Q: The target is a HIT domain-containing protein from a Gammaproteobacteria bacterium: MEFQLDSRLKDDTFFIGDLPLSKVLLMNIANFPWIILVPRINDVSEIFDLNIEHQQKYFEECNFLLKGMSELYLSNKMNIATLGNIVPQLHTHIIVRFTHDDAWPSPVWSHSENNQYNPEEAKLQIDKIGKLLDHYV

The starting binder is a 116-residue nanobody: EVQLVESGGGQVETGGSLRLSCQASGSTFELLRIAWFRQRPGKEREFVATIYPGADVATYGSSVKGRFTISRDNAKSTVYLQMNSLKPEDTAVYYCYAKSRSSESWGQGTQVTVSS

Where do they meet?

A: All structures and binding effects here are computed rather than measured. The site includes the target's helical residues Glu71, Tyr73, Leu124, Gln125 and Lys128, and its loop residues Pro33, Leu74, Phe98 and His100. All three of the nanobody's binding loops, the CDRs, reach it, and its framework residues Phe37 and Phe47 rest against target His100. Numbering is sequential along each chain, not an antibody scheme.

Q: Does D56L give stronger binding than the starting design, our baseline?

A: No, predicted binding weakens sharply. Binder Asp56, in CDR2, only grazes target Leu124, yet with leucine the nanobody has no reliable placement. So faint a contact doesn't explain the loss.

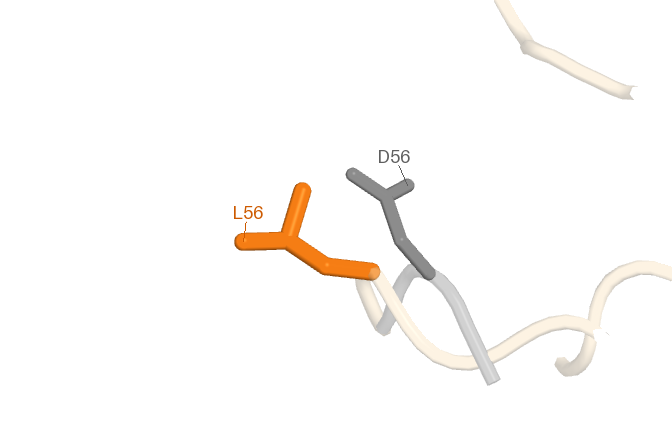
D56L, with no target residue near enough to draw; close-ups show old side chains in gray, new ones in orange and target residues in blue. In every panel, a dashed line is a polar contact in that particular model; the text goes by what most predictions agree on, which may be fewer bonds.

Q: True or false: R33L, Y52A and D56F together strengthen binding.

A: False; modelled binding gets far weaker, with no clear docking position. Binder Arg33, in CDR1, hydrogen-bonds to target His100 and the backbone of Tyr73 and Leu74, while lying against Leu74 and Phe98. Leucine cannot make those bonds. Alanine also removes the binder's Tyr52 ring from target Tyr73 and Phe98, and Asp56 changes too, so the blame can't be divided.

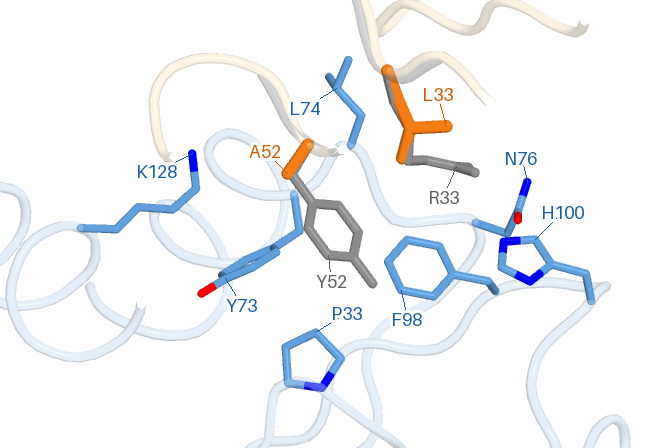
R33L and Y52A, overlaid on the baseline pose, with target Tyr73, Leu74, Phe98 and His100.

Q: Quick question: do L32Q, R33W and P53N make it bind better?

A: No, it is predicted to bind much worse, without a settled pose. Binder Leu32 only brushes target Leu74, but Pro53 sits against that residue and hydrogen-bonds through its backbone to target Lys128. Losing proline's rigidity may hurt, as may trading Arg33's several hydrogen-bond donors for a bulky ring.

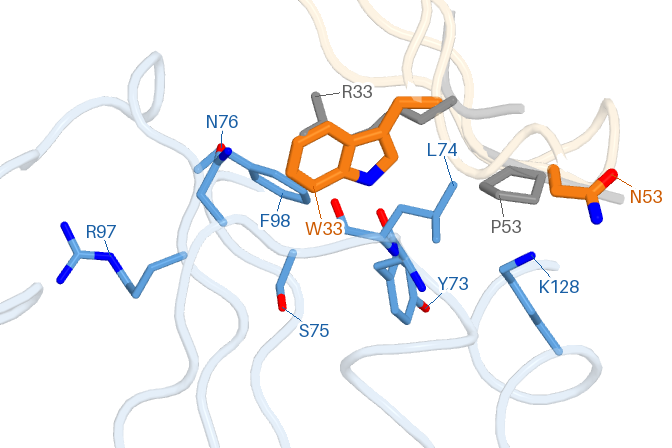
R33W and P53N, overlaid on the baseline pose, with target Tyr73, Leu74, Phe98 and Lys128.

Q: Could you say whether it attaches better after A55E, D56M and T59V?

A: No, it attaches far less well in the prediction, and its position becomes uncertain. Binder Ala55 has no steady contact, Asp56 skims target Leu124, and Thr59 skims target Ala30 and Asn31. These contacts offer no clear cause.

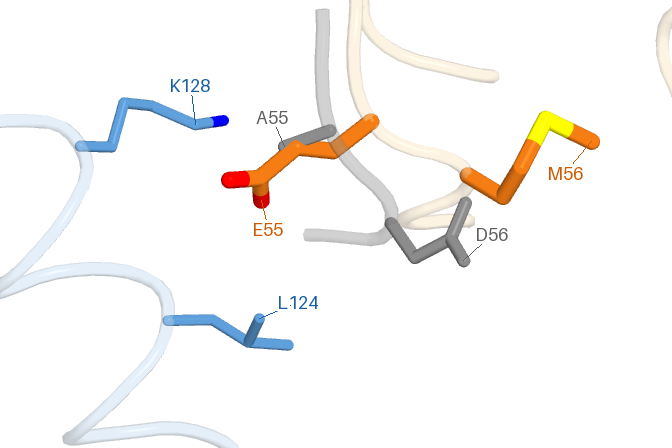
A55E and D56M with target Leu124 and Lys128.

Q: Does R101N bring stronger binding than the baseline?

A: No, computed binding falls steeply, and no dependable pose emerges. Binder Arg101, in CDR3, forms a salt bridge with target Glu71, though it also lies near the like-charged target Lys67. Asparagine is shorter and neutral, so length or charge may matter, but that doesn't prove the bridge itself is needed.

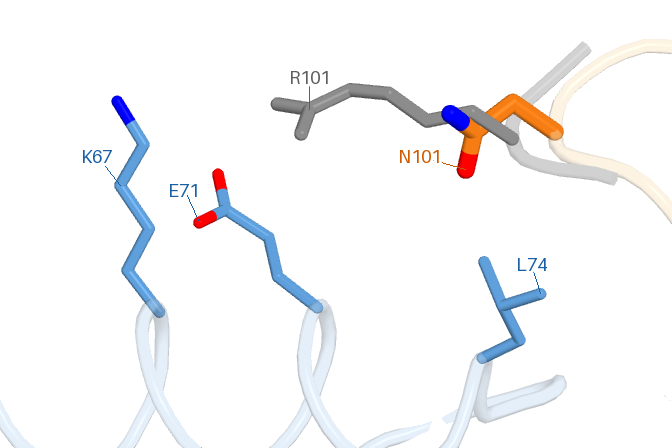
R101N with target Lys67, Glu71 and Leu74.

Q: True or false: Y52F, V57A and R101K strengthen binding.

A: True, predicted binding improves, and this variant becomes the baseline. Binder Phe52 keeps the packing against target Tyr73 and Phe98, suggesting that the ring suffices without its hydroxyl. Binder Val57 pressed against target Leu124 and Gln125, which alanine hardly reaches. Binder Lys101 stays positive but only brushes target Leu74, giving up both the Glu71 bridge and the closeness to Lys67. No single substitution can take the credit.

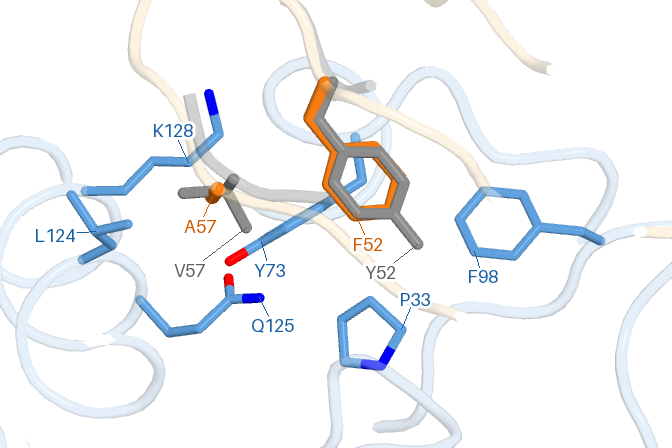
Y52F and V57A with target Tyr73, Phe98, Leu124 and Gln125.

Q: Does T59L make it bind the target better?

A: Yes, modelled binding goes up, and Leu59 joins the baseline. Where threonine only skimmed target Ala30 and Asn31, leucine settles against target Pro33. A longer, nonpolar side chain probably suits the proline's hydrocarbon ring.

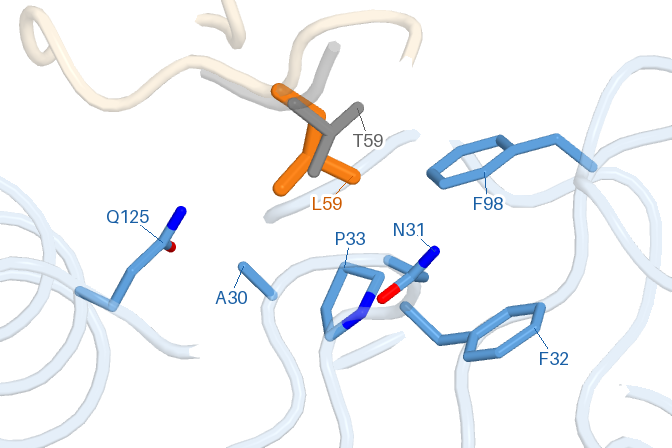
T59L with target Ala30, Asn31 and Pro33.

Q: Could you say whether L31E, A57V and K99R make it attach better?

A: No, it is expected to attach less well, so none is kept. Binder position 31 grazes target Leu74 either way. Binder Val57 packs against target Leu124, Gln125 and Lys128, and Arg99 turns lysine's light touch into hydrogen bonds to the backbone of target Leu74 and Ser75. Meanwhile, binder Lys65 loses its contact with target Asn115. New contacts need not add up to a better interface.

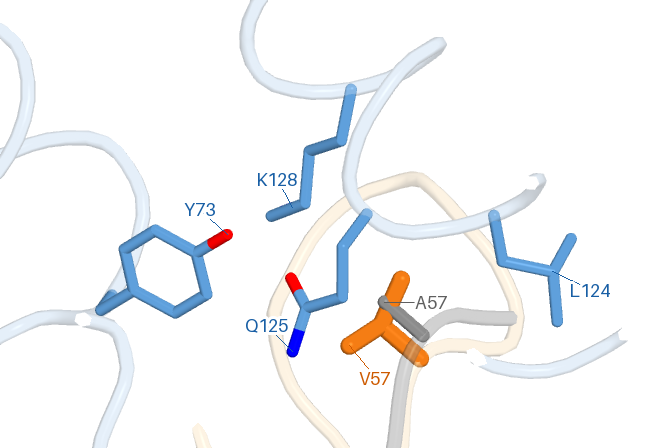
A57V with target Tyr73, Leu124, Gln125 and Lys128.

Q: Do R33Q, F52L and L59I give stronger binding than the baseline?

A: No, predicted binding weakens greatly, leaving no trustworthy pose. In the binder, glutamine lacks Arg33's reach and charge, leucine lacks Phe52's flat ring, and isoleucine reshapes the side chain that met target Pro33. Any of these could contribute.

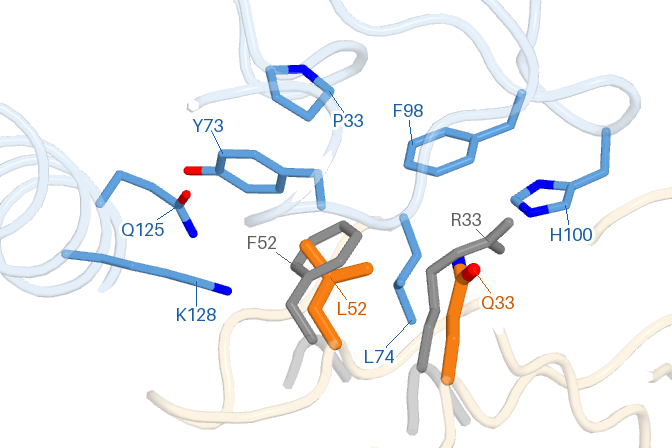
R33Q and F52L with target Pro33, Tyr73, Leu74, Phe98 and His100.

Q: True or false: F52L alone strengthens binding.

A: False; computed binding gets much weaker, and the nanobody can't be placed with confidence. Both tyrosine and phenylalanine at binder position 52 lie against target Tyr73 and Phe98. Leucine is hydrophobic too, so this aromatic patch seems to need a ring's size and shape.

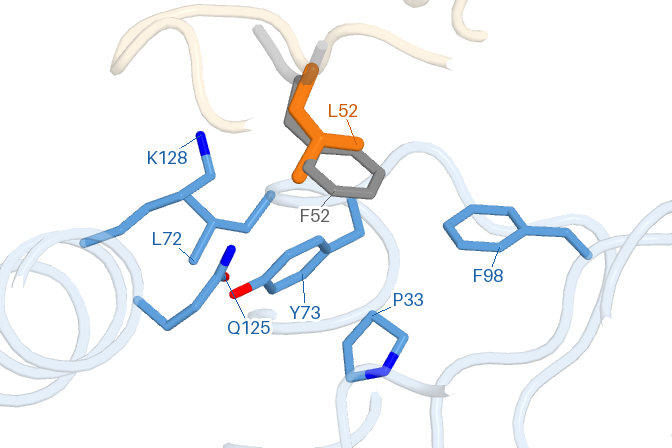
F52L with target Pro33, Tyr73 and Phe98.

Q: Quick question: does F52L bind better when combined with L32I and D56N?

A: No, predicted binding is again far below the baseline, with no definite pose. Binder Leu32 and Asp56 only lightly touch target Leu74 and Leu124, respectively. Losing the ring could account for the result, and these additions don't rescue it.

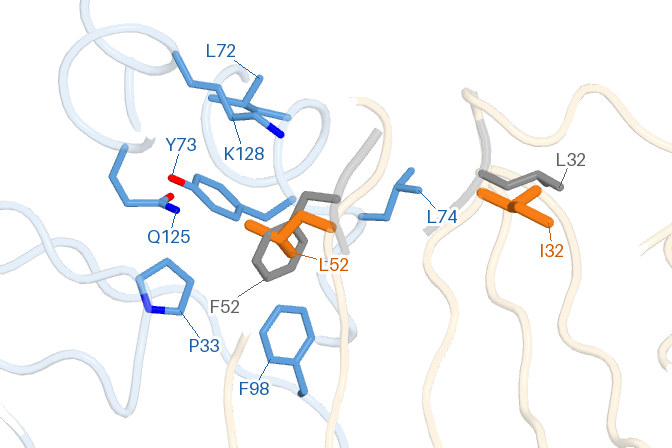
F52L and L32I with target Tyr73, Leu74 and Phe98.

Q: Could you say whether it attaches better after A57E?

A: No, modelled attachment is far poorer. Unlike the lightly touching alanine, binder Glu57 packs against target Leu124, hydrogen-bonds to Gln125 and forms a salt bridge with Lys128. But the pose shifts. Binder Arg33 and Tyr97 gain hydrogen bonds to target Asn76, and binder Lys99 comes against target Leu74. In exchange, the binder loses Arg33's bond to the target Tyr73 backbone, Pro53's bond to target Lys128 and Leu59's packing on target Pro33. Accommodating glutamate apparently costs more than it gains.

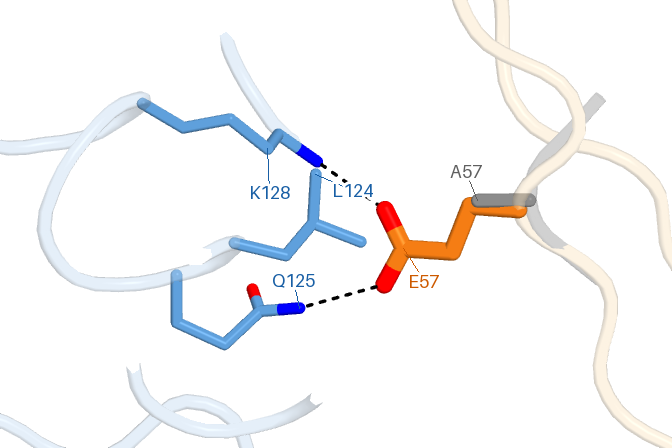
A57E, with the old binder overlaid on the new pose, beside target Leu124, Gln125 and Lys128.

Q: Does L59R bring stronger binding than the baseline?

A: No, predicted binding drops sharply, and no convincing pose remains. Binder Leu59 rested on target Pro33, and a long, charged arginine is probably a poor partner for that nonpolar surface.

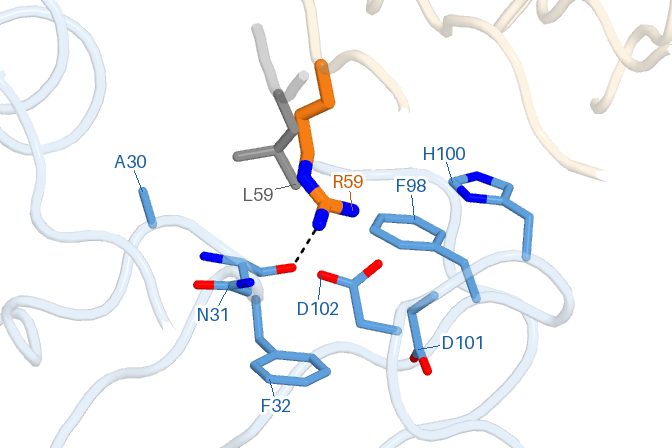
L59R with target Ala30, Asn31, Phe98, His100 and Asp102.

Q: True or false: A55S strengthens binding.

A: True, computed binding improves, and Ser55 enters the baseline. Alanine hardly reached target Lys128, whereas serine hydrogen-bonds to it, and neighboring binder Asp56 now packs against target Leu124. The small hydroxyl seems to add a polar partner without crowding the interface.

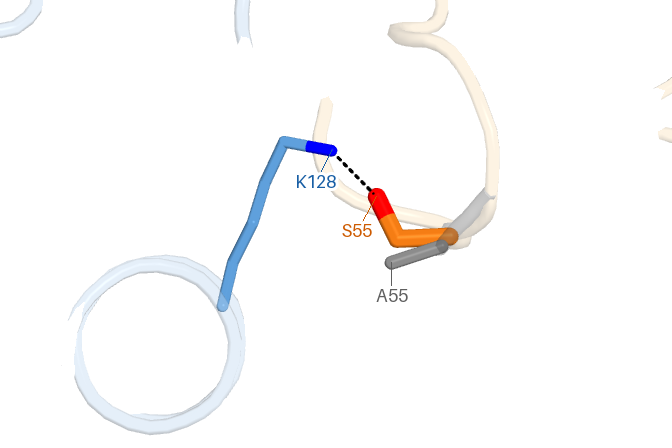
A55S with target Lys128.

Q: Do R33F, A57L and S100F make it bind better?

A: No, it is predicted to bind far worse, with its placement unresolved. Phenylalanine cannot reproduce binder Arg33's hydrogen bonds. The other substitutions add bulk where binder Ala57 skimmed the target's Leu124 helix and Ser100 skimmed target Leu74. Their effects can't be separated.

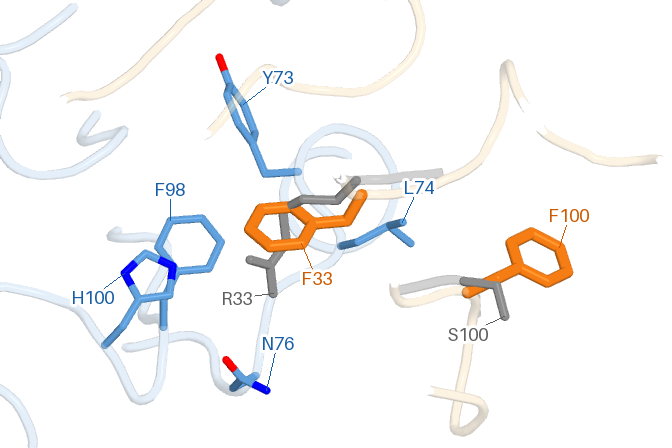
R33F and S100F, overlaid on the baseline pose, with target Tyr73, Leu74, Phe98 and His100.

Q: Which design comes out best overall?

A: The one carrying Y52F, A55S, V57A, T59L and R101K. It is predicted to bind far better than the start, with a confidently modelled interface that also includes a salt bridge from binder Lys65 to target Glu121.

Its sequence is: EVQLVESGGGQVETGGSLRLSCQASGSTFELLRIAWFRQRPGKEREFVATIFPGSDAALYGSSVKGRFTISRDNAKSTVYLQMNSLKPEDTAVYYCYAKSKSSESWGQGTQVTVSS

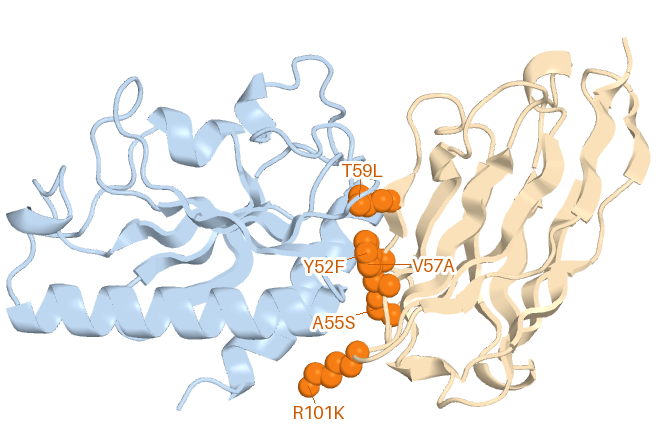
The final complex, with the target pale blue, the binder pale orange and side chains that differ from the start as orange spheres.

Q: What does this target want from a binder?

A: The predictions favor an aromatic ring at binder position 52 against target Tyr73 and Phe98, leucine at 59 against target Pro33, and a small hydrogen-bonding serine at 55 for target Lys128. These accompany the binder's Arg33, bonded to the target backbone and His100, its Pro53 on target Leu74, and its Phe37 and Phe47 on target His100. Arg33 looks worth keeping, though it is only ever replaced alongside other residues. Alanine at 57 and lysine at 101 are favored as part of a group.

The predictions argue against leucine at binder position 52 or 56, arginine at 59, asparagine at 101 and glutamate at 57. Even attractive new contacts are best avoided if they pull the binder out of its existing fit.